# Substitutions in a minibinder against 4a-hydroxytetrahydrobiopterin dehydratase

The binder covers a surface of this actinomycete 4a-hydroxytetrahydrobiopterin dehydratase where a charged helix meets histidine-bearing loops. All structures and binding outcomes here are computed, and none has been measured.

Target: LPDGEELISPLDQGVPPRGSGVPTTLTPRLLEQEEIDRALAALEGWEGDEHRLRRTVVLPPERHRPLRDAVARAERDMTHHARVEQRQDAITFEVWTHSLDRVTDMDVELARRIDAAVAALGSSG

Starting binder: SIEEIYRNQIYDEFVYALYEARREGELPGFKTYREIVEYIIKRYGISTKYLSLSEFIKIAKKVLQ

Modelled complex:
Amino acid sequence: LPDGEELISPLDQGVPPRGSGVPTTLTPRLLEQEEIDRALAALEGWEGDEHRLRRTVVLPPERHRPLRDAVARAERDMTHHARVEQRQDAITFEVWTHSLDRVTDMDVELARRIDAAVAALGSSG
Amino acid sequence: SIEEIYRNQIYDEFVYALYEARREGELPGFKTYREIVEYIIKRYGISTKYLSLSEFIKIAKKVLQ
């Protein structure tokens, strides 16, 4: 039968393009103080305010490179960077969104991933 | 605005690129912040549509000092 074919337009394929109602790039969202307080309560060892999130991890020097490497992977995955200061027995991580000079949801997520890296390092011991 | 969103995105991409380039040892050898900025823009494919060279230089000074 020559006309047994169903006409299917590209718009009716049933698979929406990427970003159909969902942005392809996330815009950092500024957090209200109450949201920051909740995030800090859920994060291990973090302190801060609307401008900065900060955590100091106490660890011996031989553990610094492994921790830094794990955090670097998280930073690359998120294309988002923490400021890092190393001292003899500690590493301090400071996270904020530079363009806004403020803490955003991306900063809280990076902090969570730093916590995961710290925890994994301790368990692998 | 949409334009401000894009400016902020480029700002943060440039900052990320500065941190990455420093971590990878790509920055020693440059004599001026302008040289660093031009290198980063080209190396990391940073858009120049939303921020001027002068603005990029100010950012680089803030981040790298």

The 65-residue binder docks through its first helix, which runs from target His98 and Ser99, past His81, to Glu75 and Arg76. Each mutant is made from the running best and compared with it, and only improvements carry forward.

## Phenylalanine in place of Tyr16

Binder Tyr16 rests against target Thr79 and His81. In the mutant, predicted binding is enhanced, making it the running best. The pose shifts, Phe16 also reaches target Arg76 and His80, and binder Gln9 meets target Pro23. The ring probably settles better without its hydroxyl.

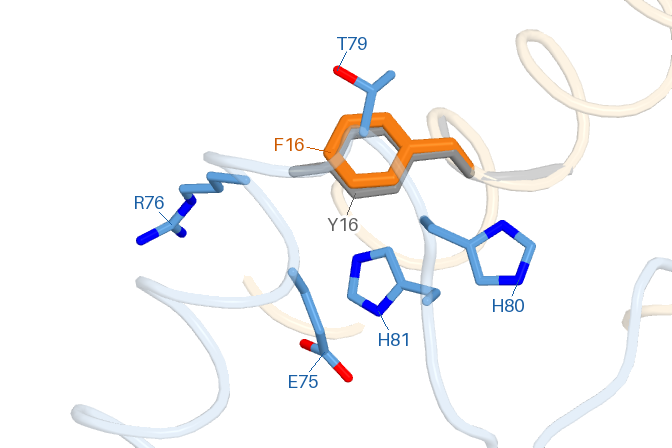
Phe16 (orange) and the overlaid Tyr16 (gray) near target Arg76, Thr79, His80 and His81 (blue). Each close-up shows one of several predicted models, with close polar atoms joined by dashes; some don't hold up in repeat predictions, and the text doesn't count them.

## Arginine in place of Glu20, leucine in place of Ile36

Binder Glu20 pairs with target Arg76 and hydrogen-bonds to His81, while Ile36 grazes target Leu1. The computed verdict is strongly unfavorable. Neither replacement holds a contact, and binder Phe16 and Glu24 also lose Arg76. Repulsion between the arginines is plausible, though not isolated.

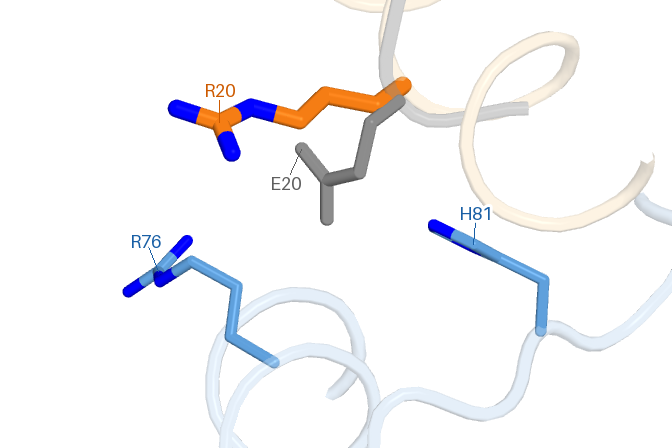
Arginine in place of Glu20, near target Arg76 and His81.

## Methionine in place of Gln9, tryptophan in place of Tyr19, aspartate in place of Glu20

Binder Gln9 touches target Pro23 and Thr27, Tyr19 lies against target His81, Arg83 and His98, and Glu20 links Arg76 and His81. The combination is a large predicted loss. Met9 moves to target Leu26, Trp19 loses His98, and Asp20 keeps only the salt bridge. Any of these could contribute.

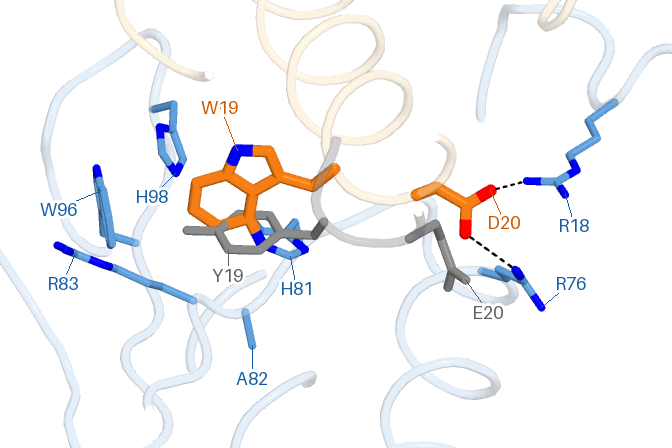
Tryptophan in place of Tyr19 and aspartate in place of Glu20, near target Arg76, His81 and His98.

## Aspartate in place of Glu20, tyrosine in place of Arg23

Binder Glu20 pairs with target Arg76. Binder Arg23 contacts target Ala72, Glu75 and His81, but sits near Arg76's like charge. By the model's account, this pair likely enhances binding, and both substitutions are kept. Asp20 has no stable partner here, while Tyr23 lies against target Arg68 and Ala72 and hydrogen-bonds to Asp69. New packing and relief of repulsion may both help.

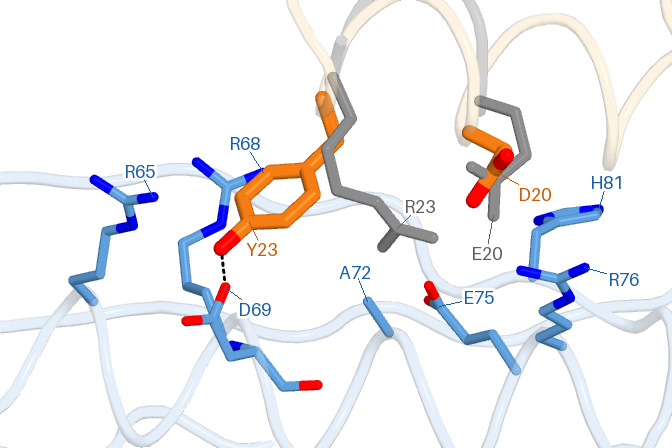
Tyrosine in place of Arg23 and aspartate in place of Glu20, near target Asp69, Ala72 and Arg76.

## Phenylalanine in place of Glu13

Binder Glu13 forms a salt bridge with target Arg18. The substitution is expected to leave binding about as it is, so Glu13 stays. Phe13 meets target Thr79, perhaps offsetting the lost bridge and some packing lost elsewhere.

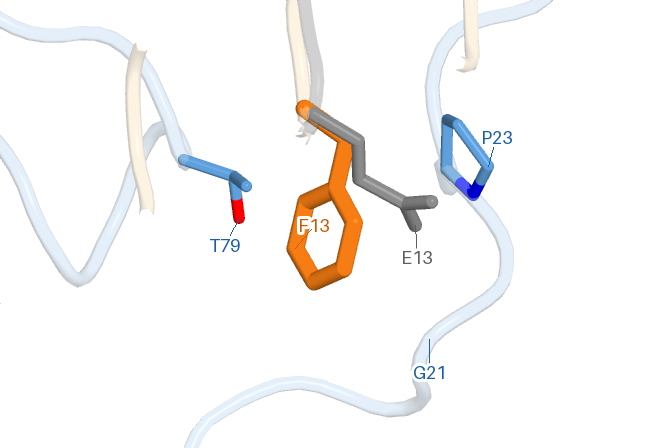
Phe13 and the overlaid Glu13 near target Pro23 and Thr79.

## Tryptophan in place of Gly45

Gly45, in a binder loop, has no lasting target contact. The mutant's predicted binding is diminished. Trp45 reaches target Arg18, but the pose shifts and binder Tyr6 and Gln9 leave target Pro23. The loop may need glycine's flexibility.

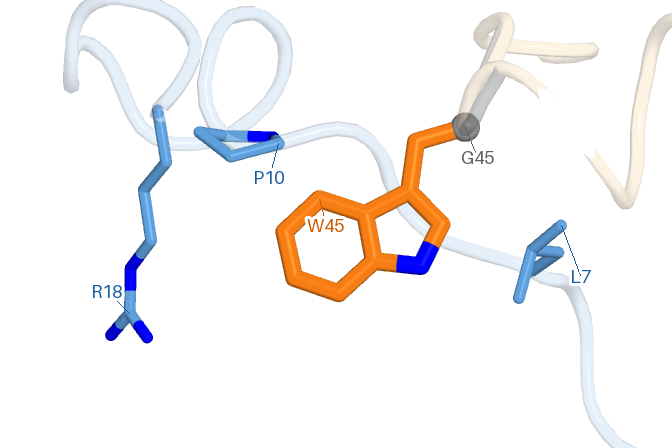
Trp45 and the overlaid Gly45 near target Leu7, Pro10 and Arg18.

## Tyrosine in place of Asp12, arginine in place of Tyr19, threonine in place of Tyr33

Binder Asp12 hydrogen-bonds to target His98 and Ser99, Tyr19 covers target His81, Arg83 and His98, and Tyr33 holds the target's N-terminus. The prediction is strongly unfavorable, with no reliable docking. Too much changes to single out one cause.

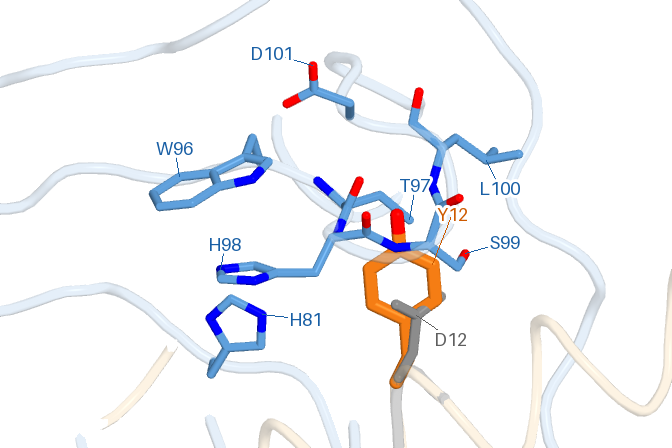
Tyrosine in place of Asp12, overlaid on the earlier pose near target His98 and Ser99.

## Isoleucine in place of Phe30

Binder Phe30, another loop residue, only brushes target Leu1. The substitution is a predicted loss. Ile30 makes no stable contact, and binder Tyr6 and Gln9 again leave target Pro23. The ring may support the binder's own fold.

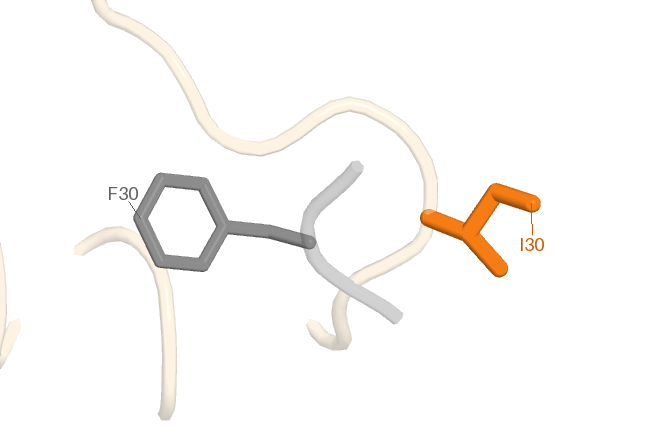
Ile30 and the overlaid Phe30, with no target residue close enough to draw.

## Lysine in place of Tyr19

Binder Tyr19 spans target His81, Arg83 and His98. According to the model, lysine likely diminishes binding greatly, and no dependable pose remains. These flat side chains probably favor a ring over a flexible cation, especially beside Arg83.

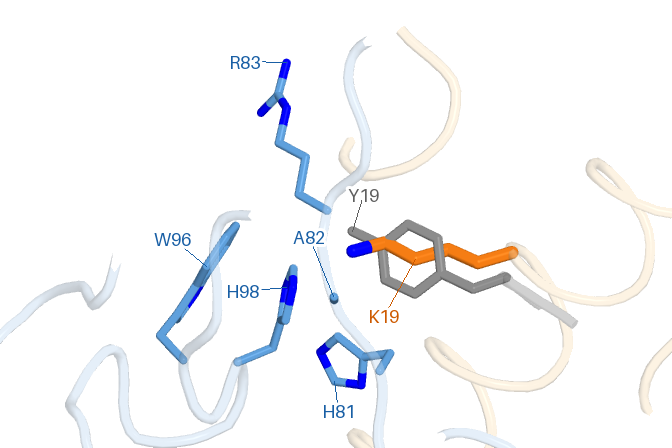
Lysine in place of Tyr19, near target His81, Arg83 and His98.

## Aspartate in place of Glu13, arginine in place of Phe16

Binder Glu13 pairs with target Arg18, and Phe16 nestles among target Glu75, Arg76, Thr79 and His80. The pair is expected to weaken binding sharply. Asp13 loses the bridge, Arg16 touches only target Thr79 and His81, and binder Tyr23 releases the backbone of target Asp69. A cation probably suits the Arg76 neighborhood poorly.

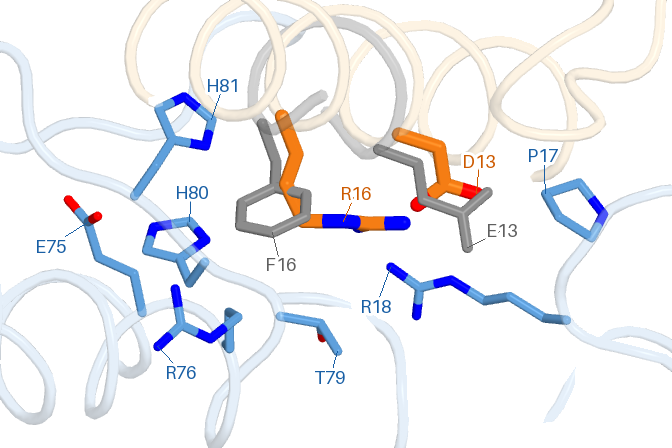
Arginine in place of Phe16 and aspartate in place of Glu13, near target Arg18, Arg76 and Thr79.

## Arginine in place of Asp12, phenylalanine in place of Leu53, asparagine in place of Lys61

Binder Asp12 grips the target's His98–Ser99 backbone, Leu53 has no stable contact, and Lys61 pairs with target Asp3. Modelled binding is greatly diminished, and the mutant cannot be placed reliably. Arginine cannot accept hydrogen bonds as aspartate does, which may explain this.

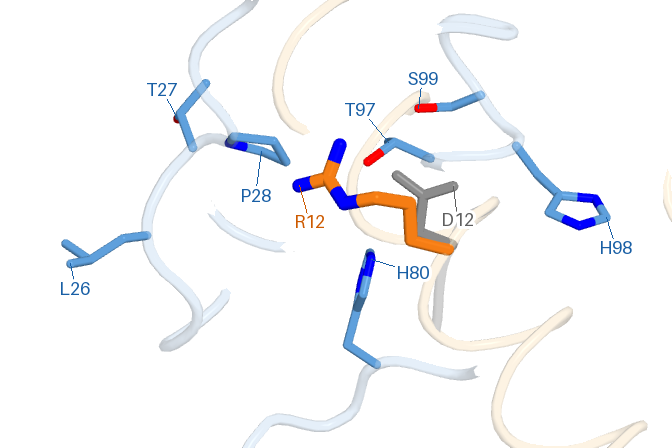
Arginine in place of Asp12, overlaid on the earlier pose near target His98 and Ser99.

## Aspartate in place of Phe16, valine in place of Tyr33, glutamine in place of Leu53

Binder Phe16 sits against target Arg76 and its neighbors, Tyr33 holds target Leu1 and Pro2, and Leu53 lacks a target partner. The computed call is unfavorable. Asp16 hydrogen-bonds to target His80 and His81, but Val33 and Gln53 hold nothing, and binder Asp12 loses its bond to target His98. The new polar contacts apparently fail to compensate.

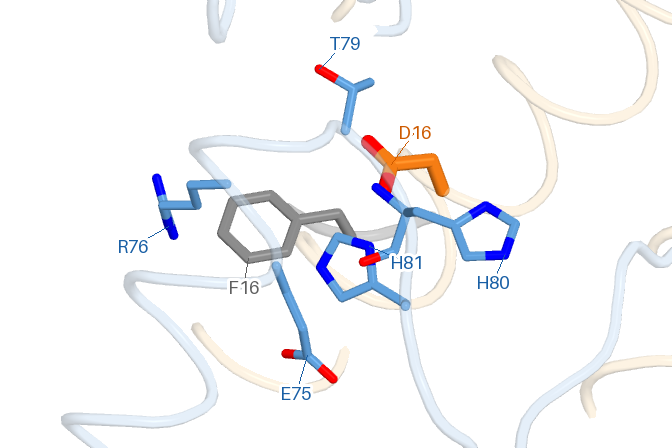
Aspartate in place of Phe16, near target Thr79, His80 and His81.

## Lysine in place of Glu38

Glu38, on the binder's second helix, has no persistent target contact. The charge reversal is predicted to be binding-neutral and is not kept. Lys38 finds no partner either. Binder Tyr6 and Gln9 leave target Pro23 here too, so that change alone probably does not explain the earlier losses.

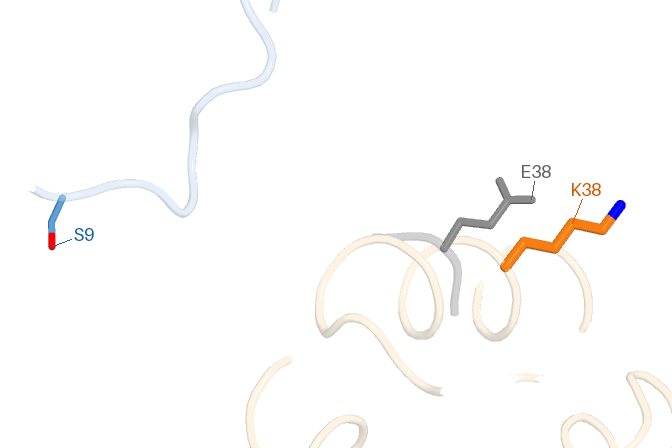
Lysine in place of Glu38, near target Ser9.

## Phenylalanine in place of Glu13, leucine in place of Ala21, proline in place of Leu53

Of these binder residues, only Glu13 engages the target, at Arg18. The model suggests that the trio likely enhances binding, and it becomes the running best. Phe13 meets target Thr79, and binder Tyr23 trades its backbone hydrogen bond for packing against target Asp69 and Arg76. Phe13 alone is neutral, so Leu21 or Pro53 probably helps indirectly, since neither holds a target contact.

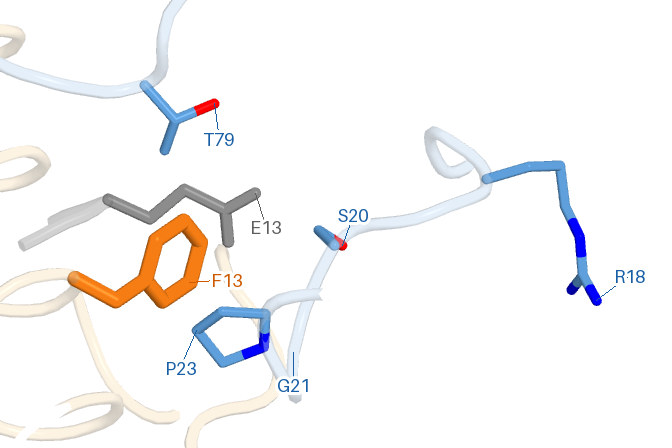
Phenylalanine in place of Glu13, near target Arg18, Pro23 and Thr79.

## Aspartate in place of Tyr11, glutamine in place of Asp12, tryptophan in place of Tyr23

Binder Tyr11 and Asp12 hold target His98 and Ser99, while Tyr23 lies along the target helix at Asp69. These substitutions are expected to weaken binding severely. No convincing pose emerges, perhaps because both ends of the interface are disturbed.

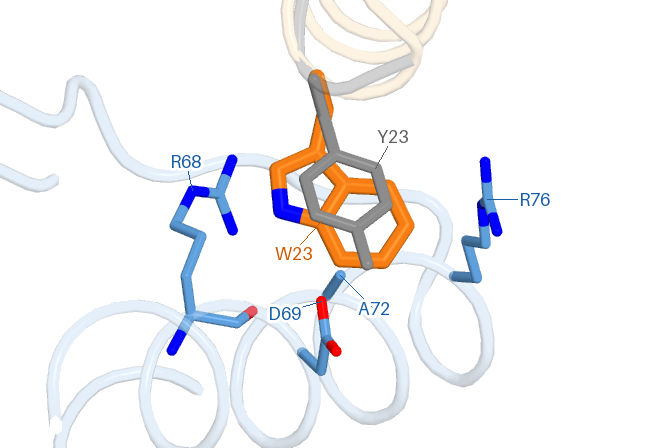
Tryptophan in place of Tyr23, overlaid on the earlier pose near target Arg68, Asp69, Ala72 and Arg76.

## Arginine in place of both Tyr11 and Asp12, glutamate in place of Asp20

Binder Tyr11 and Asp12 clasp the target's His98–Ser99 loop, and Asp20 now contacts target Arg76 and His81. The prediction is heavily unfavorable, and the docking is uncertain. Earlier designs accommodate Glu20, making the arginines the likelier cause.

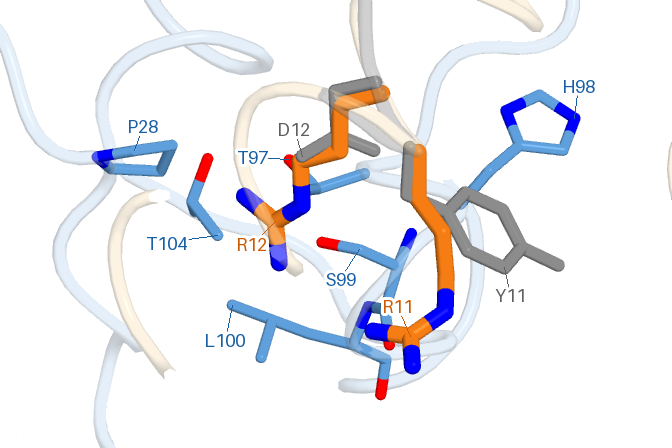
Arginines in place of Tyr11 and Asp12, overlaid on the earlier pose near target His98 and Ser99.

## Leucine in place of Gln9, tyrosine in place of Phe16, arginine in place of Tyr23

Binder Gln9 touches target Pro23, while Phe16 and Tyr23 both lean on target Arg76. The combination is a large predicted loss. Leu9 only skims target Arg18 and Leu26, and Tyr16 keeps phenylalanine's partners. Arg23 returns beside Arg76, which loses its salt bridges to binder Asp20 and Glu24, suggesting an electrostatic cost.

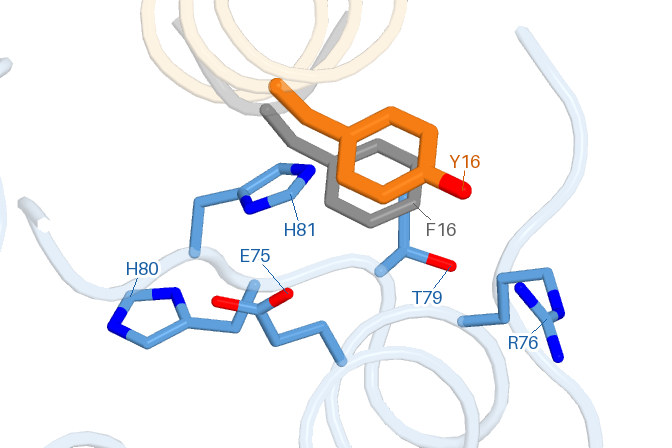
Tyrosine in place of Phe16, near target Arg76, Thr79, His80 and His81.

## Serine in place of Tyr11, lysine in place of Asp12

Binder Tyr11 covers target His98 and Ser99, and Asp12 bonds to their backbone. Predicted binding is greatly diminished, with no trustworthy pose. Losing both ring and carboxylate probably releases this loop.

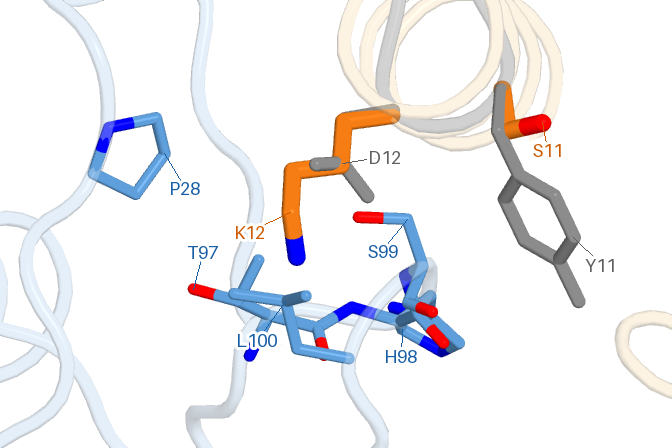
Lysine in place of Asp12 and serine in place of Tyr11, overlaid on the earlier pose near target His98 and Ser99.

## The design with Phe13, Phe16, Asp20, Leu21, Tyr23 and Pro53

The overall best carries these six substitutions. Its interface is confidently modelled, and its predicted binding is far better than the starting binder's.

Final binder: SIEEIYRNQIYDFFVFALYDLRYEGELPGFKTYREIVEYIIKRYGISTKYLSPSEFIKIAKKVLQ

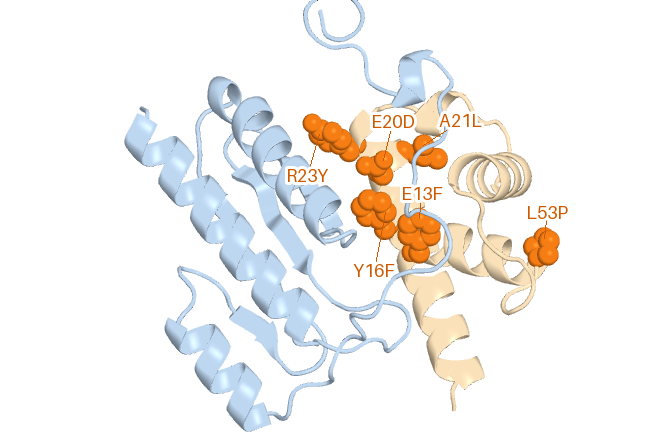
The final complex, with the target pale blue, the binder pale orange and the substituted side chains as orange spheres.

## What this target wants

The predictions favor a helix presenting aromatic rings and well-placed acids. At one end, they favor binder Tyr11 and Asp12 against target His98 and Ser99, supported by binder Asn8 and Val15. Every mutant lacking Asp12 loses its reliable pose, although each also carries other substitutions.

In the middle, they favor phenylalanine at binder position 16, against target Arg76 and Thr79 through His81, and tyrosine at 19, across target His81, Arg83 and His98. At the far end, they favor tyrosine at 23, reaching target Asp69, and acids at 20 and 24 to pair with target Arg76. Binder Phe13 brings a predicted gain only in company with Leu21 and Pro53.

The predictions argue against positive charge at binder positions 12, 16, 19, 20 and 23, though only at 19 is it tested alone. They also favor keeping the binder's loop residues Phe30 and Gly45, however little these touch the target.